# A nanobody interface on an MmcQ/YjbR family protein

A loop phenylalanine, surrounded by framework and CDR3 side chains of the starting nanobody, was the most distinctive residue of the site. The target was an MmcQ/YjbR family DNA-binding protein from Hyphomonadaceae.

Target sequence: MIRPDKLRAVALSFPHAIEKPHFEWASFRVDVPKGKIFCTLPPHHEFSNVFLTLEEQAMLVEAEPDIFFKVPNKWGDKGATSIRLAACDEPTLRSALAMSWRHAAPAKYHDALKP

Starting nanobody: QVQLQESGGGLVQPGGSLRLSCAASGFNDGINAMYWVRQAPEKGLEWVSTIYLGNNRKYYKDSVKGRFTVSRDNAKNTLYLQMNSLKPEDAAQYYCATAEITEDSATYYRGQGTQVTVSS

Predicted structure:
């Protein structure tokens, strides 16, 4: 079970991460030039979204189908993946967020984050 | 291009019922959910309900569970909020909303709202 405050804390622990609230959603982005959004949290707090490669998405959904599912729209077809927070634990959450963060951060920042 | 228009608000007594409607158009295939949110005077926006368009999963704020039902008419592209057992604390401007959030940007849409007043 990942509660919203734990999600926020884990997301904000990544290098250059900032929270940008949008209406009823929260988004977390890498605050550098050309940095992107790496995590979102809808207002119902049942799942969060991350942006993965198709290979990463397929791997996680196959390995942990109770935790990960493809977002059912065109962004899901490009790797957007949801995390069921009730079924997730912190190590699993960190691992997924790290994958998404690496895609959102330009390569020159990647040394700030070690596996 | 996304357009949302709410209707169905009005004055109702405590314990009464109302059904709100939201006429939606201009959705692209990157939008997968719709929301009801509300705002009472001197308060911030409060999330009320979500419906996911592809699988019809529904979520409710705890304070409205069992009293409110969100639904969609696929043929008319219309979102509904059936509100039963209305309480004075439910009085607010109600908005339907949606969002398209990508790795590059977040775009949020909402209508002009419809007023719900609950008074004895």
């Amino acid at each position: 079970m990942i509660r919203p405050d734990k999600l926020r804390a884990v997301a904000l622990s990544f290098p250059h991460a900032i929270e940008k609230p949008h209406f009823e959603w929260a988004s977390f982005r890498v605050d550098v030039p050309k940095g992107k959004i790496f995590c979102t949290l809808p207002p119902h707090h049942e799942f969060s979204n991350v942006f993965l490669t198709l290979e990463e998405q397929a791997m996680l959904v196959e390995a942990e189908p109770d935790i990960f599912f493809k977002v059912p729209n065109k962004w899901g077809d490009k790797g957007a993946t949801s995390i069921r927070l009730a079924a997730c634990d912190e190590p699993t959450l960190r691992s997924a967020l790290a994958m998404s963060w690496r895609h959102a951060a330009p390569a020159k920042y990647h040394d700030a984050l070690k596996p | 291009q996304v357009q949302l228009q709410e209707s169905g608000g009005g004055l109702v007594q405590p314990g009464g019922s109302l059904r709100l409607s939201c006429a939606a158009s201009g959705f692209n295939d990157g939008i997968n959910a719709m929301y009801w949110v509300r705002q009472a005077p001197e308060k911030g926006l409060e999330w009320v309900s979500t419906i996911y368009l592809g699988n019809n999963r529904k979520y409710y704020k705890d304070s409205v569970k069992g009293r409110f039902t969100v639904s969609r008419d696929n043929a008319k592209n219309t979102l509904y909020l059936q509100m039963n057992s209305l309480k004075p604390e439910d009085a607010a401007q109600y908005y339907c909303a949606t969002a398209e959030i990508t790795e590059d940007s977040a775009t949020y849409y909402r209508g002009q709202g419809t007023q719900v007043t609950v008074s004895s």

All structures and binding outcomes here were computed, and none was measured. Numbering is sequential along each chain, without an antibody scheme. Each variant was built on and compared with the baseline, the best design up to that point.

## CDR1 and the end of CDR3

Glycine in place of Asp29 in CDR1 was predicted to diminish binding. The aspartate had rested against target Lys74, whereas the variant could not be placed with confidence. Losing an acid beside a lysine, or loosening the loop, may have been the cost.

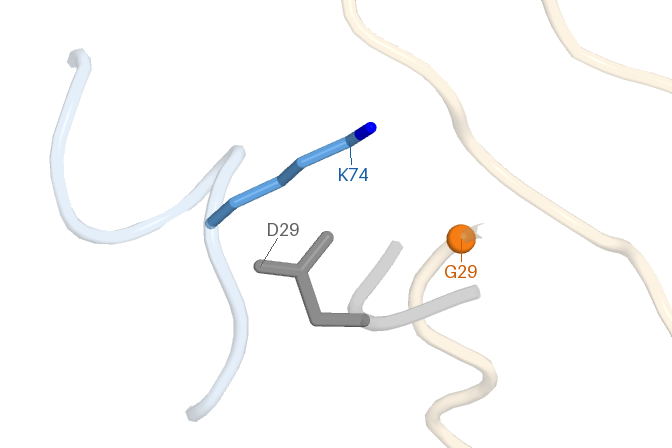
Glycine in place of Asp29, laid onto the earlier pose near target Lys74, with the old side chain gray, the new residue orange and the target blue. These views use one predicted model apiece and draw its polar contacts as dashes; the text counts only contacts that most of the models share.

Methionine in place of Tyr108 in CDR3 left predicted binding about the same and was not kept. Tyrosine had touched target His22, Phe23 and Trp25 and hydrogen-bonded to the His22 backbone. Methionine lost that bond and the Trp25 contact, suggesting that neither was essential here.

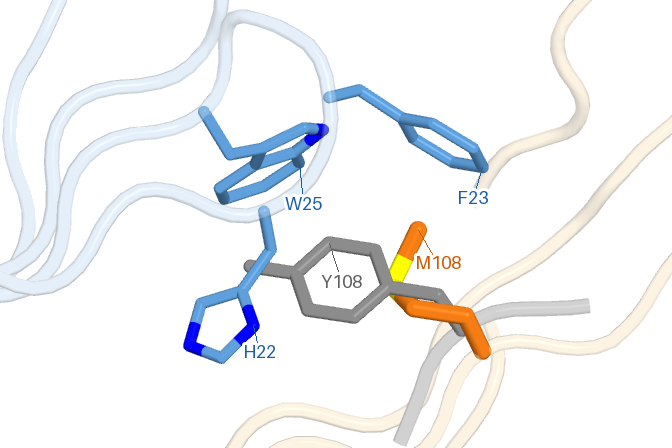
Methionine in place of Tyr108, beside target His22, Phe23 and Trp25.

With histidine in place of Gly30 in CDR1, predicted binding was weaker. The glycine backbone had hydrogen-bonded to target Asn73. A ring may have crowded this spot, but no reliable structure emerged to show it.

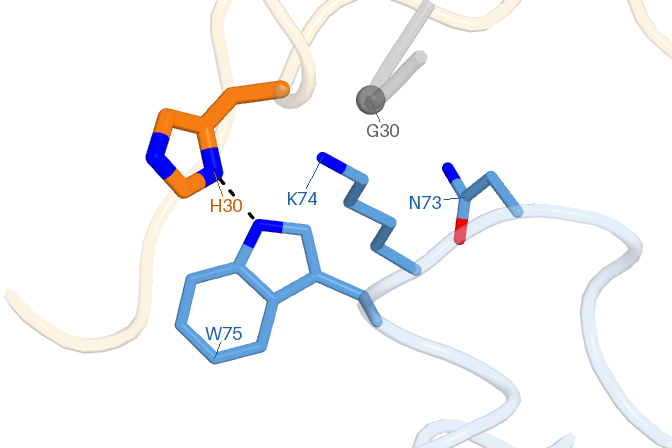
Histidine in place of Gly30, near target Asn73, Lys74 and Trp75.

## Around target His44, Ile37 and Trp25

Phenylalanine in place of Tyr52 in CDR2 was predicted to destabilize the complex. Tyrosine had lain against target His44 and Phe47 and hydrogen-bonded to His44. The new pose was uncertain, but the missing hydroxyl was a plausible cause.

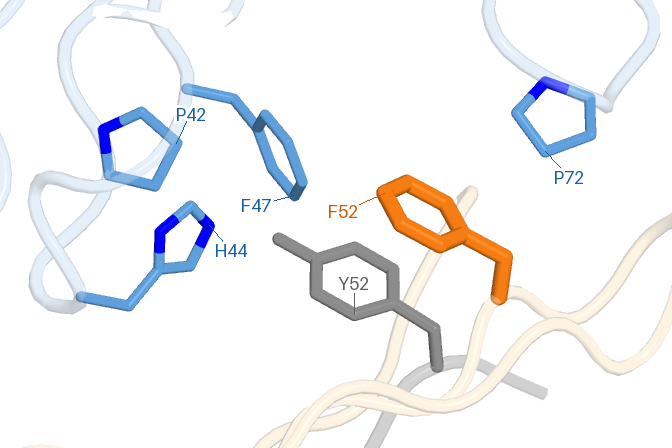
Phenylalanine in place of Tyr52, near target His44 and Phe47.

Tryptophan in place of Ser105 in CDR3 made the nanobody less likely to bind, by the model. Serine had only grazed target Ile37, and the variant had no dependable pose, so the contacts offered no explanation.

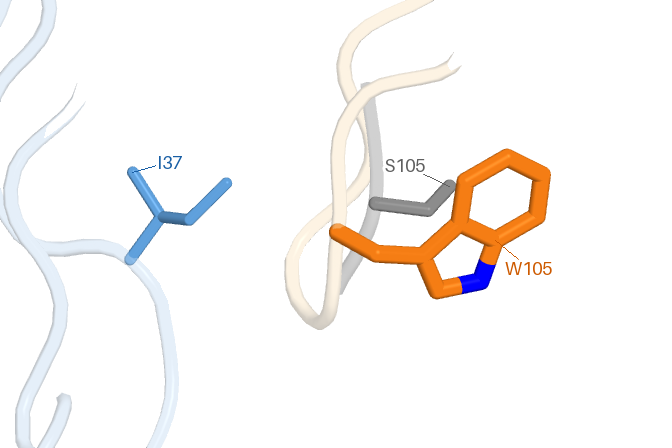
Tryptophan in place of Ser105, near target Ile37.

Phenylalanine in place of Tyr35 in CDR1, with isoleucine in place of Glu100 in CDR3, was predicted to diminish binding. Tyr35 had touched and hydrogen-bonded to target Trp25, while Glu100 had merely brushed target Trp75. Both replacements removed polar groups, but the resulting pose was uncertain and neither could be blamed alone.

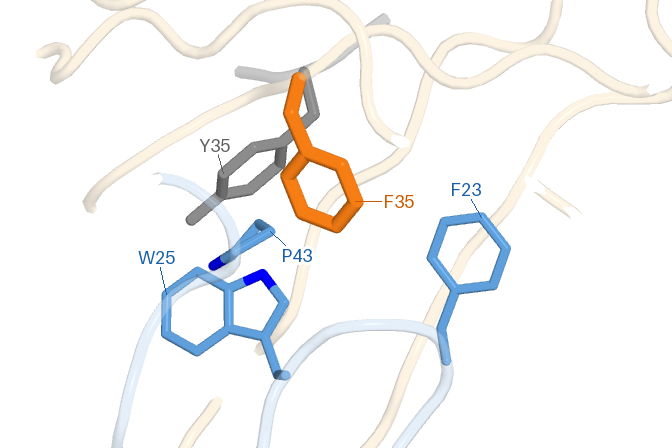
Phenylalanine in place of Tyr35, among target Phe23, Trp25 and Pro43.

## CDR3 along the target's aromatic residues

Phenylalanine in place of Glu103 in CDR3 made little difference to predicted binding, and the baseline stood. The salt bridge to target Lys36 disappeared, while the backbone hydrogen bond to target Ile37 survived. The ring kept contact with target Phe51 and reached Trp75 and Lys78, perhaps offsetting the lost charge pair.

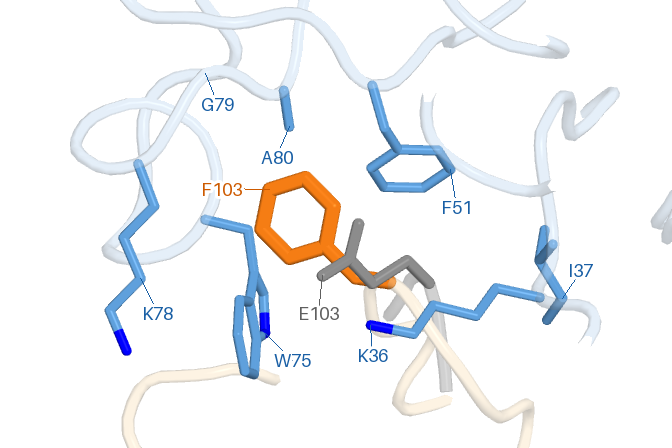
Phenylalanine in place of Glu103, among target Lys36, Ile37, Phe51, Trp75 and Lys78.

Phenylalanine in place of Tyr108 was predicted to boost binding greatly and became the baseline. The ring still met target His22, Phe23 and Trp25, without the hydrogen bond. This aromatic patch may prefer a nonpolar ring, since burying a hydroxyl can cost more than its bond repays. Elsewhere, binder Trp47 gained contact with target Phe23 and binder Ala106 with target Trp25, although binder Leu45, Thr102 and Glu103 lost some packing.

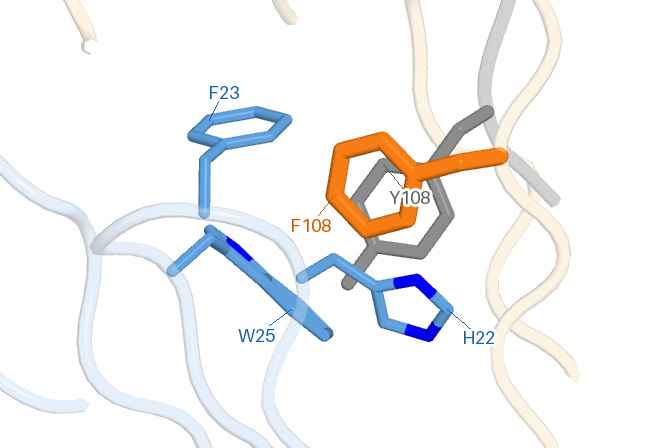
Phenylalanine in place of Tyr108, beside target His22, Phe23 and Trp25.

Valine in place of Asp104 and leucine in place of Ser105, both in CDR3, gave much weaker predicted binding. Both original residues had only skimmed the target around Ile37. Valine made a backbone hydrogen bond to target Arg29, and leucine stayed peripheral. Despite some gains elsewhere, binder Asp29 lost a salt bridge to target Lys74 and binder Trp47 its backbone bond to target Glu24. The added hydrophobic surface apparently found little to cover.

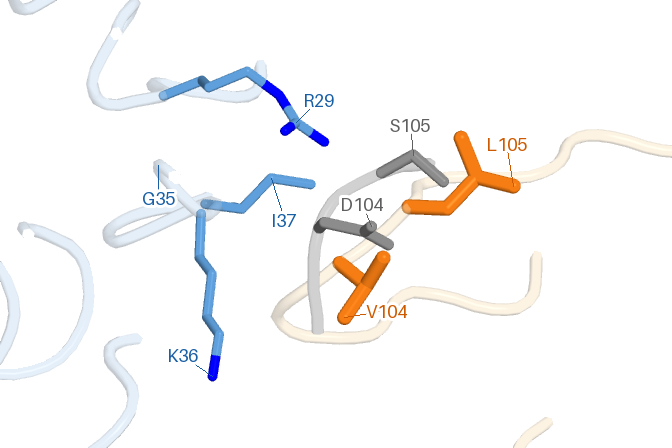
Valine and leucine in place of Asp104 and Ser105, near target Arg29, Lys36 and Ile37.

## CDR2 and the surface around target Trp75

Alanine in place of Tyr52 was predicted to destabilize the complex severely. No trustworthy pose remained, but alanine has neither the ring that had met target His44 and Phe47 nor a hydroxyl for His44, and both probably mattered.

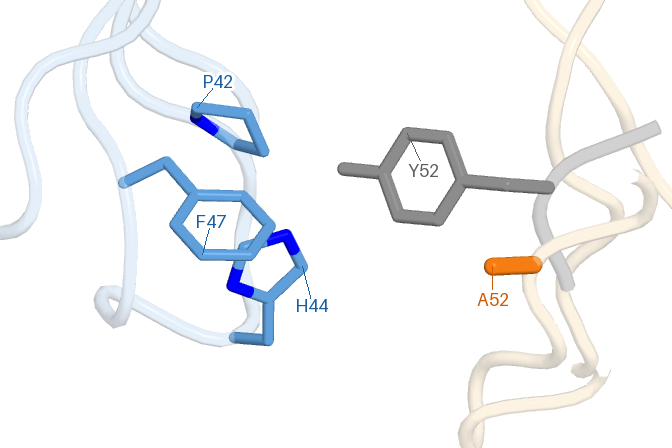
Alanine in place of Tyr52, near target Pro42, His44 and Phe47.

Arginine in place of Asn32 in CDR1, together with tryptophan in place of Tyr52, left the design far less likely to bind, by the model. Asn32 had leaned on target Asn73, and Tyr52 on target His44 and Phe47. Either larger side chain might have fitted poorly, though the structure was too uncertain to tell.

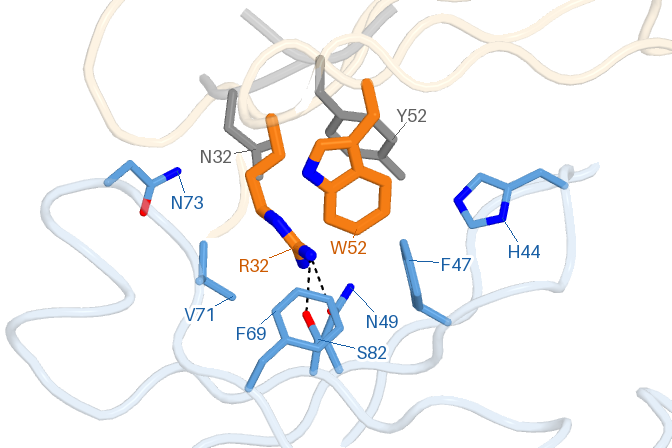
Tryptophan and arginine in place of Tyr52 and Asn32, near target His44, Phe47 and Asn73.

Asparagine in place of Gly30, with threonine in place of Glu103, made predicted binding much stronger, and both were carried forward. Asparagine hydrogen-bonded to target Trp75, which glycine had scarcely reached. Threonine gave up the salt bridge to target Lys36 but nestled among Lys36, Phe51 and Trp75, keeping the backbone bond to Ile37. Binder Asp104 took over the salt bridge, and binder Thr102 regained contact with target Trp75. Neither replacement was tried alone, so the credit belonged to the pair.

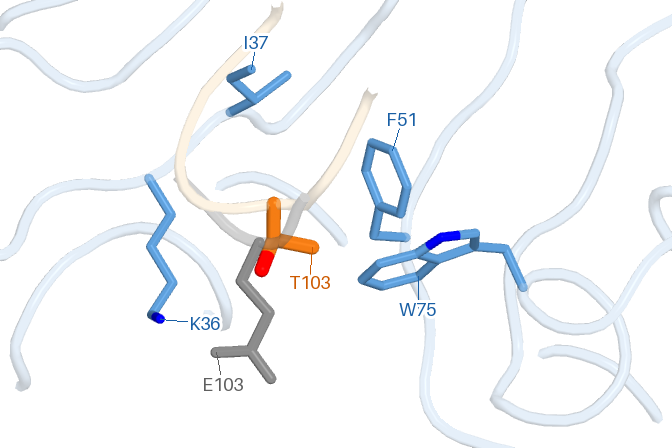
Threonine in place of Glu103, among target Lys36, Ile37, Phe51 and Trp75.

Lysine in place of Asp29, with threonine in place of Ile101 in CDR3, was predicted to diminish binding sharply. The salt bridge from Asp29 to target Lys74 vanished, as did the isoleucine's packing against target Trp25 and its backbone bond to target Trp75. Both new residues made only glancing contact, so charge reversal, lost hydrophobic bulk or both could have been responsible.

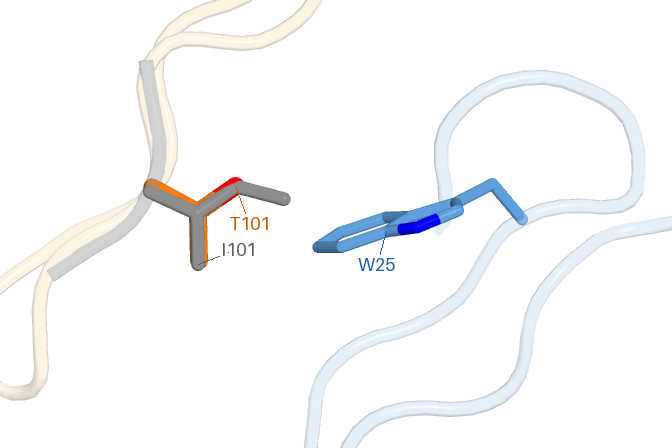
Threonine in place of Ile101, beside target Trp25.

With lysine in place of Tyr59 in CDR2, predicted binding was far weaker. Tyrosine had spanned target His44 and Glu46. Lysine formed a salt bridge with Glu46 but left His44, suggesting that a charge pair was a poor substitute for the ring's broad contact.

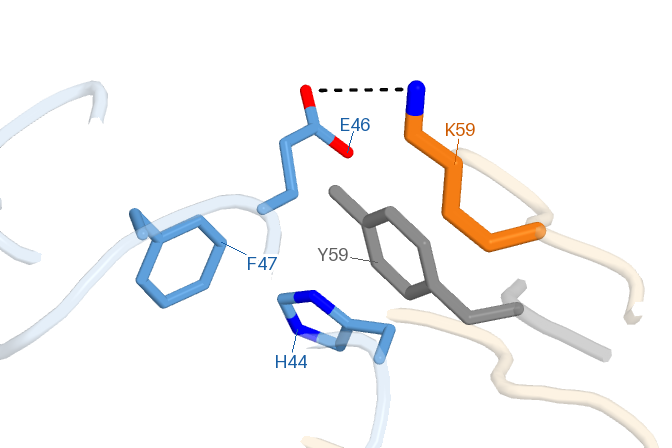
Lysine in place of Tyr59, near target His44, Glu46 and Phe47.

## The middle of CDR3 and the edge of CDR2

Asparagine in place of Thr102 and tryptophan in place of Phe108, both in CDR3, were predicted to destabilize the complex. Tryptophan retained the contacts with target His22, Phe23 and Trp25, but binder positions 102 and 103 both lost their packing against target Trp75. That loss may have contributed, although the replacements were not separated.

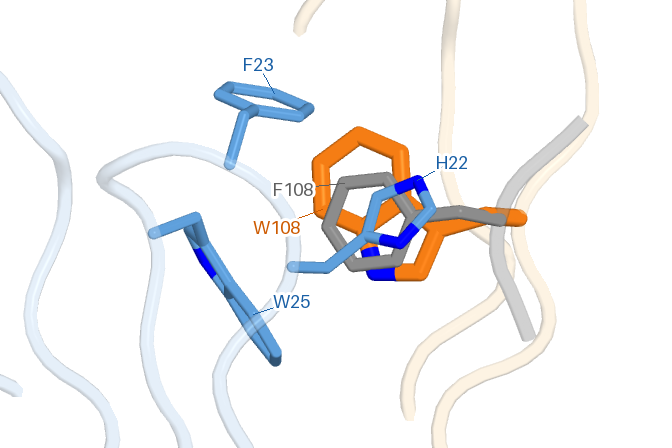
Tryptophan in place of Phe108, beside target His22, Phe23 and Trp25.

Tyrosine in place of Thr102 gave weaker predicted binding. Threonine had sat against target Trp75, which tyrosine only brushed. Binder Ile101 also lost its backbone bond to that tryptophan, and binder Thr103 its packing with target Lys36 and Phe51, as though the large ring had displaced the loop.

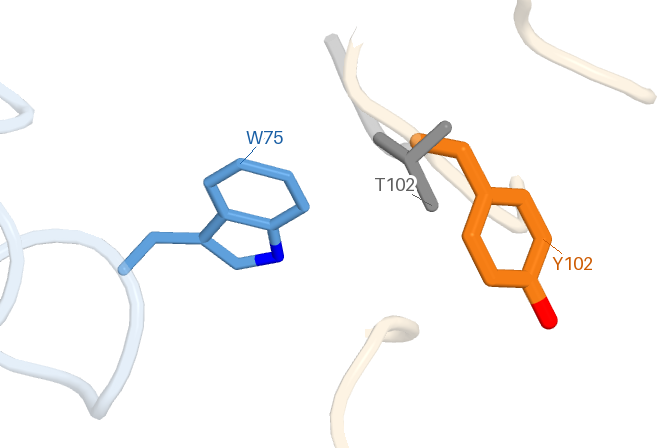
Tyrosine in place of Thr102, near target Trp75.

Methionine in place of Thr103, with leucine in place of Ala106 in CDR3, was predicted to diminish binding greatly. Methionine reached the target's His103 and Ala104 but left its Trp75, while leucine touched target Trp25 as alanine had. Framework Trp47 lost its contact with target Phe23 and its backbone bond to target Glu24, so the combined bulk may have shifted the nanobody.

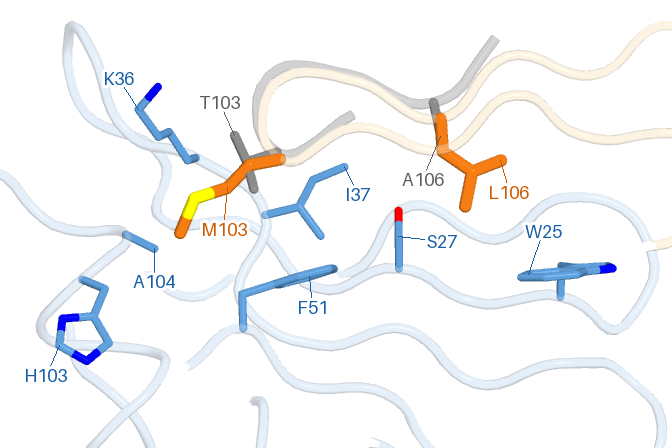
Methionine and leucine in place of Thr103 and Ala106, near target Trp25, Lys36, Phe51, His103 and Ala104.

Serine in place of Tyr59 made the design much less likely to bind, by the model. It kept contact with target His44 but lost Glu46, which paired with binder Arg57 instead. Some CDR1 and CDR3 packing also disappeared. Taken with the lysine variant, this suggested that position 59 needed to span both target residues.

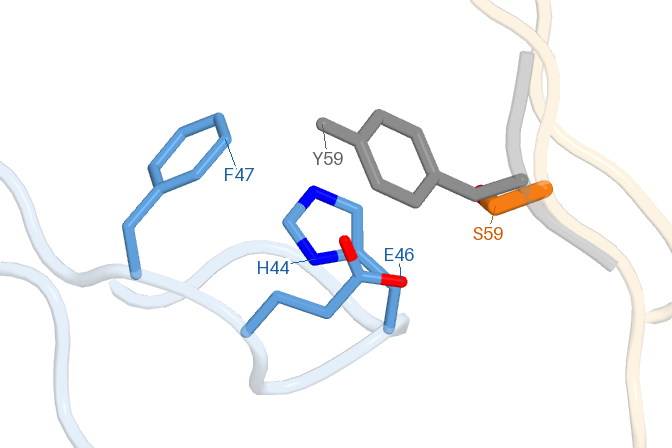
Serine in place of Tyr59, near target His44, Glu46 and Phe47.

Valine in place of Thr103 left predicted binding essentially unchanged, and threonine stayed. Valine kept the contacts with target Lys36, Phe51 and Trp75 and the backbone bond to Ile37, implying that the threonine hydroxyl added little.

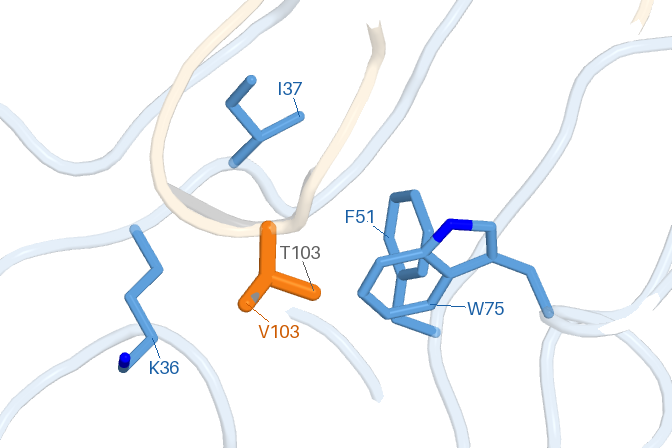
Valine in place of Thr103, among target Lys36, Ile37, Phe51 and Trp75.

## The whole interface

The best design carried asparagine in place of Gly30, threonine in place of Glu103 and phenylalanine in place of Tyr108. Its predicted binding was far stronger than that of the starting nanobody, and its interface was modelled with confidence.

Final nanobody: QVQLQESGGGLVQPGGSLRLSCAASGFNDNINAMYWVRQAPEKGLEWVSTIYLGNNRKYYKDSVKGRFTVSRDNAKNTLYLQMNSLKPEDAAQYYCATAEITTDSATFYRGQGTQVTVSS

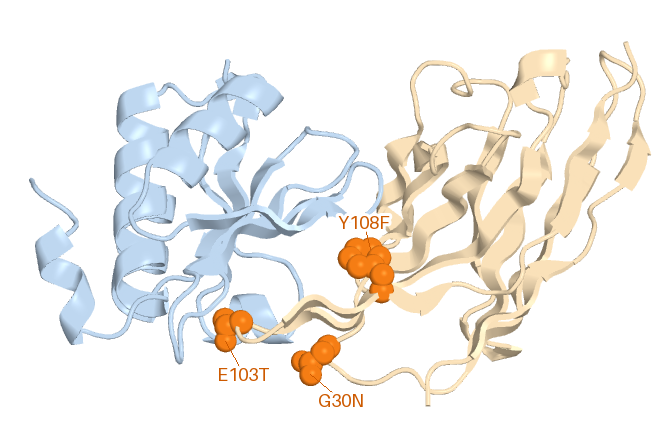
The final complex, with the target pale blue, the binder pale orange and the side chains that differ from the start as orange spheres.

The predictions favored aromatic side chains matched to their surroundings: phenylalanine at binder position 108 against target His22, Phe23 and Trp25, and tyrosines at 52 and 59 around target His44. Binder Tyr35, Val37 and Trp47 also enclosed target Phe23, though none was varied alone. Around target Trp75, the favored arrangement combined a hydrogen bond from binder Asn30 with packing from Thr102 and a threonine or valine at 103, whose backbone bonded to target Ile37. It also kept binder Ile101 against target Trp25, and aspartates at 29 and 104 opposite target Lys74 and Lys36.

The predictions argued against replacing the tyrosines at 52 and 59, removing the acid at 29, or putting large rings at 30, 102 or 105. They also gave no reason to trade broad ring contact for a new salt bridge.